Mutations at the interface between a nanobody and a head-tail connector protein

The surface that the nanobody covers on its target, a head-tail connector protein from Planococcaceae, is made of helices and their adjoining loops. The helices present several acidic side chains, while the loops expose aromatic rings and backbone groups available for hydrogen bonding. All structures here are computed, and so is every verdict on whether a mutation strengthens binding, weakens it or leaves it alone.

Target sequence: MPSIEQVRKDLRVSSNAFDDEIESLMAAARADLKSSGVSAEKVDATTNTDPLIDRAIRIYCKAEYGFDNPEAPRFRESYQMLKDHLCLAGDYREQSVE

Starting nanobody sequence: QVQLQESGGGLVQAGGSLRLSCAASGSTHSFSIMGWYRQAPGKEREFVAGISRSGGEEYADSVKGRFTISRDNDTVYLQMNSLKPEDTAVYYCAAYRRSYSGAGRSKTYWGQGTQVTVSS

Predicted starting complex, target first:
């Protein structure tokens, strides 16, 4: 997952006053990816993170954070496209225990 | 349906104080951030102050040390001290709510605005 410092930079937020909301959004993005079938290990990784998963989490936060976000529809579309790719790509799929 | 209602605007002399209030109705207690924006004639709407559910506060540089935001559930306040003519604007209450699901969409609600006029 991306660092909160990177997500603050993406959102053009200069302080940590709203970190609780940013962390909640990052958690929601991770939950959405996992519930869609993306590998929990890759989604929740804090070291050697996957660039596409990190990008998906960052786009989700750009789409859903804050007031007066006229770009939200564009970011939501981008998030959906990237999530669809991750869900279909074998290297990103959560492995079933059967 | 969420409705935001501002009050407390008016005319004040430079150096004076005003306290704005904004109450939300028709919703559950779900706003993660509430805050204030302002728009002066001929200018774009700008952020003034915001407060999270956990009490984190953010201010525009132009109002730091003069304005104080506070919150009681779904009611938000803006104490404006040491007012300057440059603070003259329509002040809008804003409330930001996440969807209850991780896949849902966030939504921003706006009040109608209250006029603040600071004379020199």
């Amino acid at each position: 997952m991306p660092s909160i410092e990177q997500v603050r930079k993406d959102l053009r937020v200069s302080s940590n006053a709203f970190d609780d909301e940013i962390e909640s959004l990052m958690a929601a993005a991770r939950a959405d990816l996992k519930s869609s079938g993306v590998s929990a290990e890759k989604v929740d990784a804090t070291t050697n993170t996957d660039p596409l998963i990190d990008r998906a989490i960052r786009i989700y936060c750009k789409a859903e954070y804050g007031f007066d976000n006229p770009e939200a529809p564009r970011f939501r579309e981008s998030y959906q496209m990237l999530k669809d790719h991750l869900c279909l790509a074998g290297d990103y799929r959560e492995q079933s225990v059967e | 349906q969420v409705q935001l209602q501002e009050s407390g605007g008016g005319l004040v002399q430079a150096g004076g104080s005003l306290r704005l209030s904004c109450a939300a109705s028709g919703s559950t207690h779900s706003f993660s951030i509430m805050g204030w924006y302002r728009q002066a004639p001929g200018k774009e709407r700008e952020f003034v102050a915001g407060i999270s559910r956990s009490g984190g506060e953010e201010y525009a540089d132009s109002v730091k040390g003069r304005f104080t935001i506070s919150r009681d559930n779904d009611t938000v306040y803006l104490q404006m001290n040491s007012l300057k003519p440059e603070d003259t604007a329509v002040y809008y209450c804003a409330a930001y709510r996440r969807s209850y699901s991780g896949a849902g969409r966030s939504k921003t609600y706006w009040g109608q605005g209250t006029q603040v006029t600071v004379s020199s």

Residues are numbered sequentially along each chain, not by an antibody scheme. All mutations are in the nanobody. Each candidate is built from and compared with the parent, the best design so far.

The first candidate, I33T, ranks far worse than the starting design. In CDR1, I33 packs against target F18, E21 and F67. The mutant has no reliable pose, but threonine is smaller and more polar, and probably fills the space by these two rings poorly.

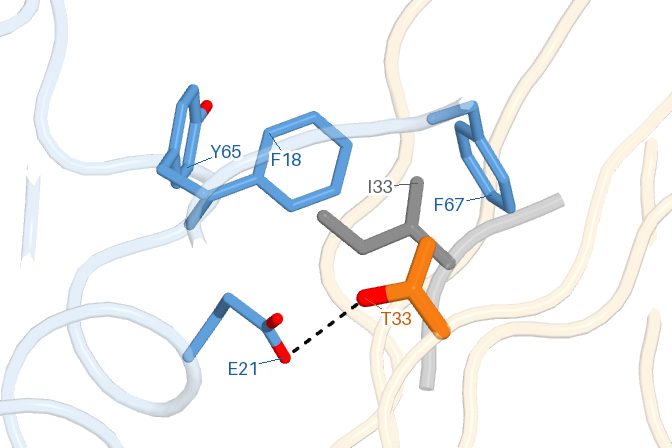
I33T beside target F18, E21 and F67, with the old side chain gray, the new one orange and target residues blue. These views use one predicted model apiece and draw its polar contacts as dashes; the text goes by what most predictions agree on, which may be fewer bonds.

E57Y+Y96N+R105A+S106G is predicted to destabilize the complex severely. In the parent's CDR3, Y96 hydrogen-bonds to target E21 and lies along the target's E64–F67 stretch, while S106 hydrogen-bonds to target E64. Shrinking both plausibly removes much of this support, although no dependable pose emerges and the mutations cannot be judged separately.

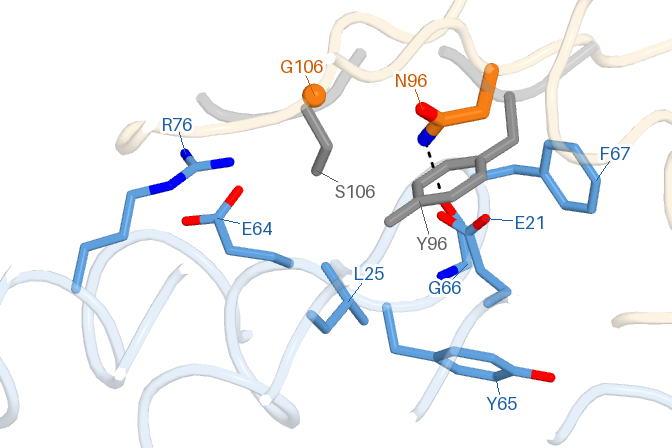
Y96N and S106G near target E21, E64 and F67.

G35R+Y96W+S106Y+T108I also ranks far worse, with its placement unresolved. Every substitution adds bulk near target E64–F67. Crowding is a possible cause, as is the loss of the small hydroxyl side chains of S106 and T108, which bond to target E64 and the G66 backbone respectively.

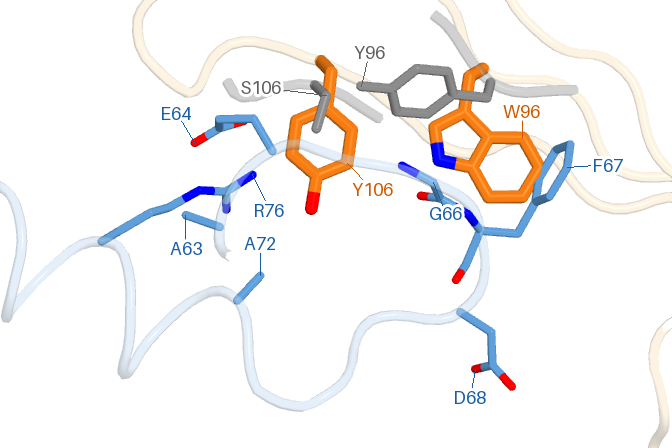
Y96W and S106Y, laid onto the parent's pose, near target E64, F67 and R76.

A94P+A95Q+R98K+T108N is predicted to diminish binding sharply. A94 and T108 normally rest against target F67, and R98 against target E21 and L25. Lysine keeps the charge, but proline lacks a backbone NH and could distort the base of CDR3. Without a credible pose, this remains conjecture.

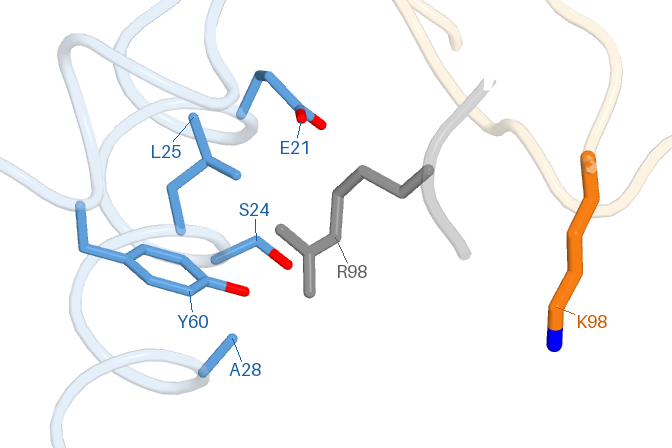
R98K, laid onto the parent's pose, near target E21, S24 and L25.

With S52R+G56I+E58M+Y96W, the design ranks far worse and the model settles on no pose. In CDR2, S52 and E58 pack on target F18, and E58 hydrogen-bonds to target S15. Methionine cannot readily replace that bond, and larger residues at 52 and 56 may crowd the target loop.

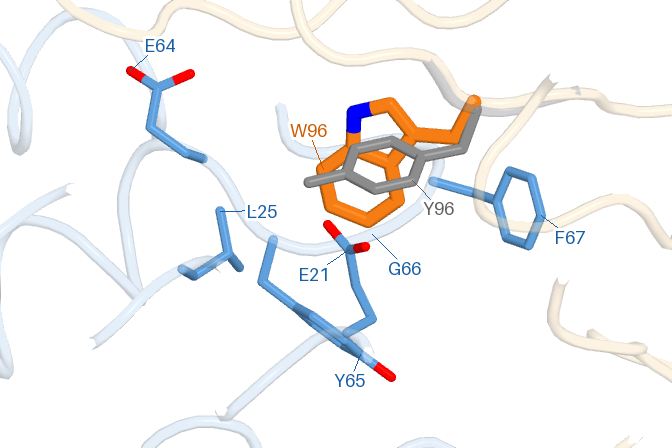
Y96W, laid onto the parent's pose, near target E21, L25 and Y65.

R105H is predicted to stabilize the complex and becomes the parent. R105 in CDR3 lies against target R76, bringing like charges together. H105 still packs on R76, and also packs on and hydrogen-bonds to target E64. A mostly neutral ring probably eases the repulsion while supplying a polar partner, enough here to outweigh a lost bond from the G102 backbone to target Y60.

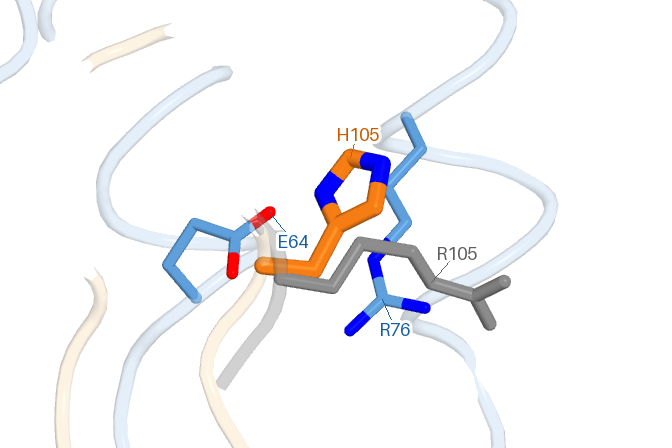
R105H beside target E64 and R76.

G35Y ranks far worse than this new parent. G35, in CDR1, only grazes target F67. The mutant cannot be placed with confidence, but the result suggests that the absence of a side chain leaves needed room, for either the target ring or the nanobody's own packing.

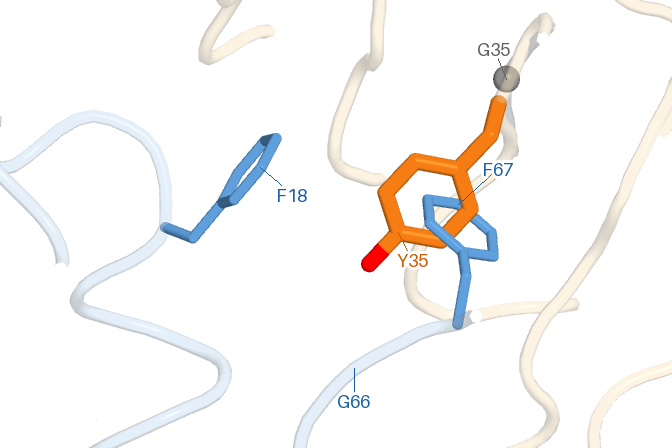
G35Y, laid onto the parent's pose, near target F18, G66 and F67.

Y96Q+S106A is predicted to diminish binding. It removes both the ring lying along target E64–F67 and the hydroxyl bonded to target E64. The pose is uncertain, and either loss could be responsible.

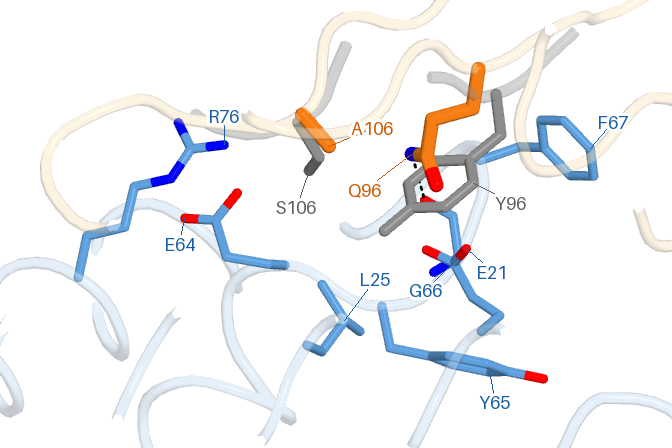
Y96Q and S106A near target E21, E64 and F67.

For S32R+Y96H, the prediction is a strongly destabilized complex, with no trustworthy pose. Both S32, in CDR1, and Y96 hydrogen-bond to target E21 in the parent. Arginine could complement that acid, whereas histidine offers less reach and packing surface than tyrosine, but this pair does not separate their effects.

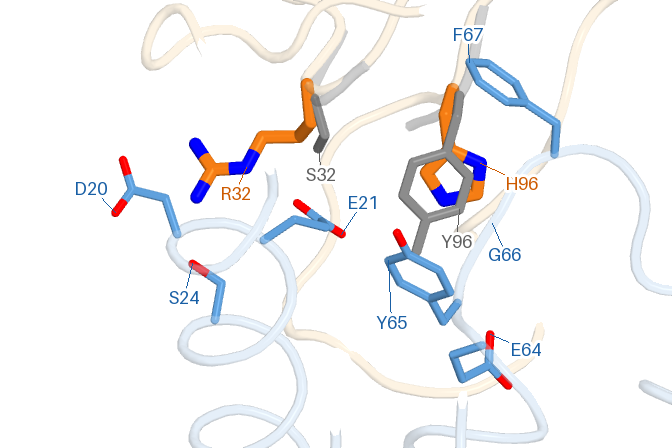
S32R and Y96H, laid onto the parent's pose, near target D20, E21 and Y65.

S101Y+G102N+H105N+T108K ranks far worse. S101 and G102 make little or no target contact, so the more evident risks are losing the H105 ring by target E64 and R76, and putting a long, charged lysine where T108 fits against target F67. No firm pose is available to check either idea.

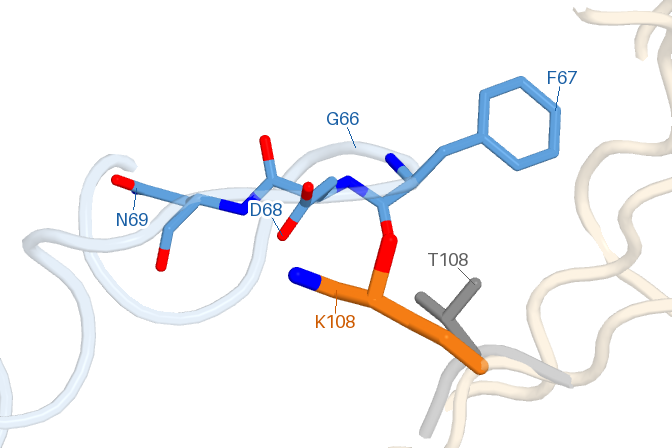
T108K near target G66, F67 and D68.

A large loss of binding is predicted for R98F+S99G+G102T+S106H, whose position on the target is also undetermined. Phenylalanine cannot make the hydrogen bond that R98 now forms with target S24, and histidine may be too large for the place of S106 against target E64. Either could contribute.

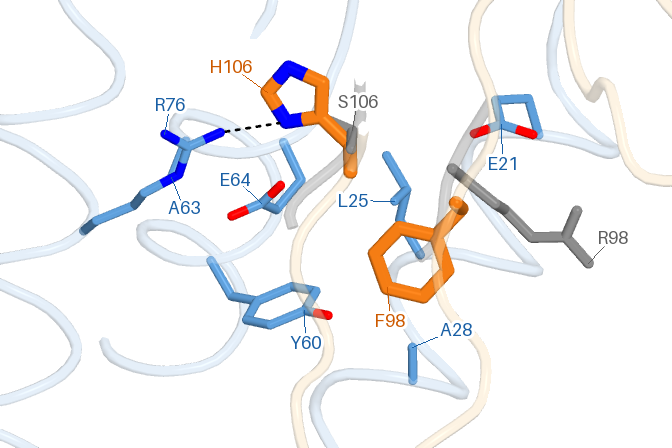
R98F and S106H near target E21, L25 and E64.

S32R+G102P is predicted to boost binding, and both mutations are carried forward. R32 turns the serine's hydrogen bond with target E21 into a salt bridge and also bonds to target S24. Where glycine scarcely met the target, P102 packs on target A28 and D32 and restores the backbone bond to target Y60. Charge pairing and a stiffer CDR3 may both help, despite lost bonds from Y96 and T108 to the target backbone. The earlier S32R+Y96H result therefore more likely reflects the histidine or the combination.

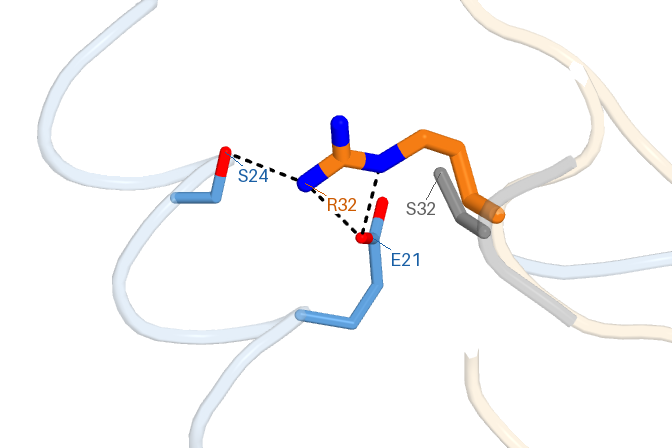
S32R beside target E21 and S24.

R53S+P102G+A103S+H105R ranks about the same, so the parent stays. The proline's packing disappears and the like-charge pairing with target R76 returns. However, the S103 backbone takes over the bond to target Y60, Y96 regains its bond to the target E64 backbone, and T108 engages target D68. These gains may offset the losses, suggesting that CDR3 has more than one workable arrangement.

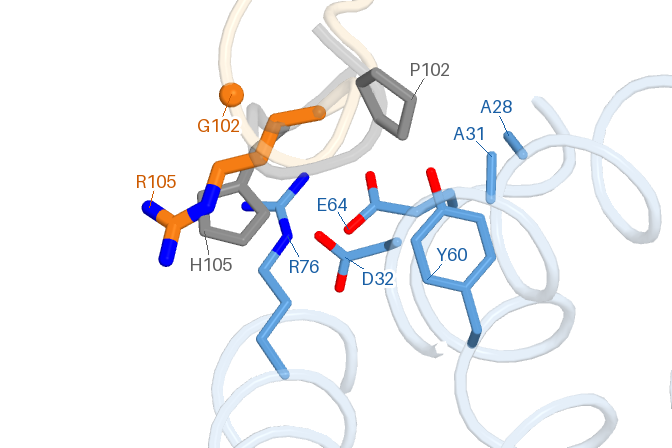
P102G and H105R near target A28, D32, E64 and R76.

Y96W alone is predicted to destabilize the complex. The larger ring adds packing on target L25 and E64 and a bond to the E64 backbone. Yet the tyrosine's hydrogen bond to target E21 goes, as does a salt bridge between R98 and that residue. In this setting, the extra surface apparently does not repay the lost polar contacts.

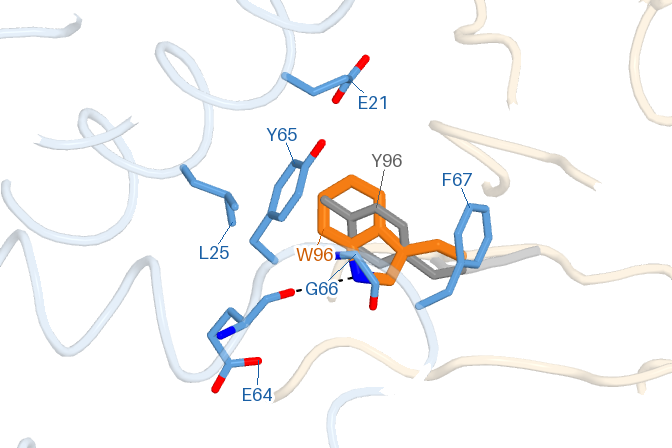
Y96W among target E21, L25, E64 and F67.

A94S+A95V ranks far worse and yields no convincing pose. At the base of CDR3, A94 packs on target F67 and A95 lies at the margin of contact. A hydroxyl may suit the phenyl ring poorly, or the branched valine may disturb the nanobody's local structure.

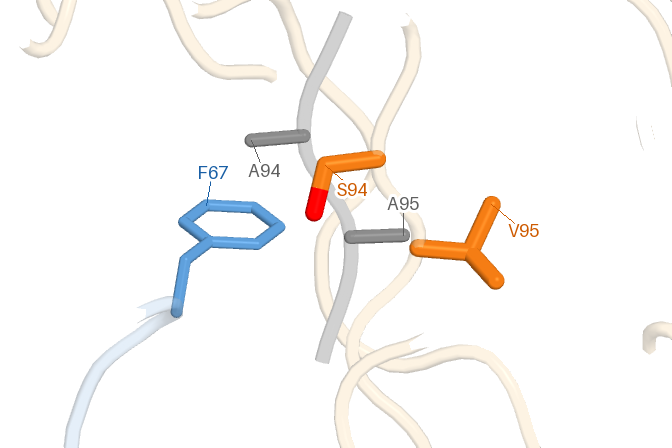
A94S and A95V beside target F67.

S52G+Y96W+S99P+A103G ranks better and replaces the parent. W96 again trades the bond to target E21 for packing on target L25 and E64 and a bond to the E64 backbone, and the R98 salt bridge is again lost. This time, though, the backbones of R53 and S54 bond to E21, perhaps because G52, which gives up most contact with target F18, lets CDR2 settle differently. P99, previously a serine without steady contact, packs on target L25, and the G103 backbone bonds to target D32. Supplying E21 with other partners may be what makes tryptophan acceptable, but the gain belongs to the set as a whole.

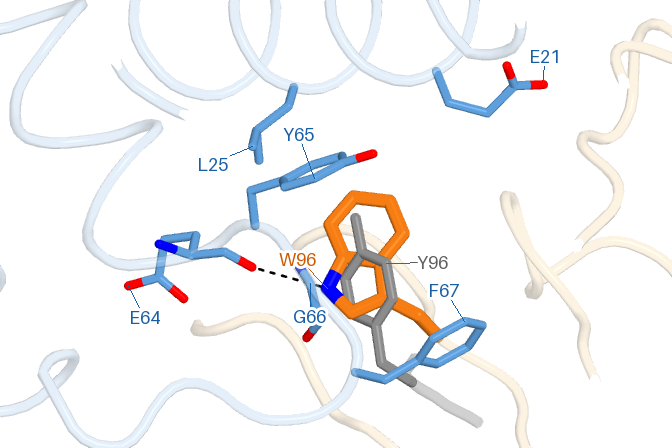
Y96W with target E21, L25, Y65 and F67.

This candidate is the best overall. It carries S32R+S52G+Y96W+S99P+G102P+A103G+R105H, ranks far better than the starting design, and has a confidently predicted interface.

Final nanobody sequence: QVQLQESGGGLVQAGGSLRLSCAASGSTHSFRIMGWYRQAPGKEREFVAGIGRSGGEEYADSVKGRFTISRDNDTVYLQMNSLKPEDTAVYYCAAWRRPYSPGGHSKTYWGQGTQVTVSS

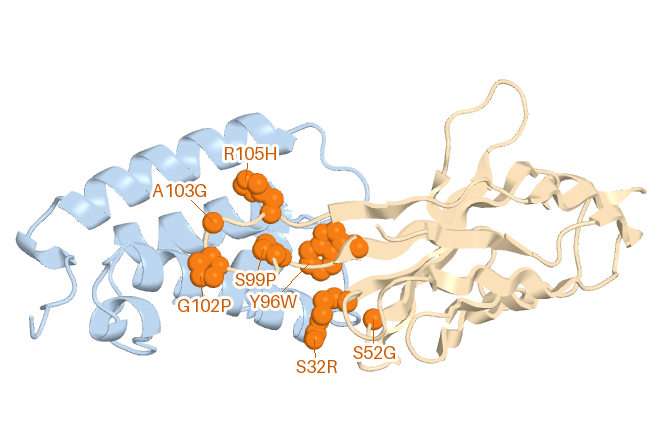
The final complex, with the target pale blue, the nanobody pale orange and side chains that differ from the start as orange spheres.

The predictions favor a binder that surrounds target F67 with close-fitting nonpolar surface, supplied here by I33, Y37, A94, T108 and W110, with a large aromatic residue at 96 along target E64–F67. Tyrosine is preferred there in a direct comparison, while tryptophan appears in an improved design only when the CDR2 backbone also bonds to target E21. The target's acidic residues are best met by hydrogen-bond donors: R32 and S54 by D20 and E21, and the small S106 by E64. Histidine at 105 suits the neighboring target E64 and R76, although arginine is tolerated alongside other changes. Prolines at 99 and 102 add compact packing against the target helix, though neither is tested alone.

The clearest things to avoid are a smaller, polar residue at 33 and a bulky one at 35. Less certainly, because the evidence comes from combined mutations, the predictions also disfavor smaller side chains at 96, replacing the alanines at 94 and 95, and giving up R98, S106 or T108.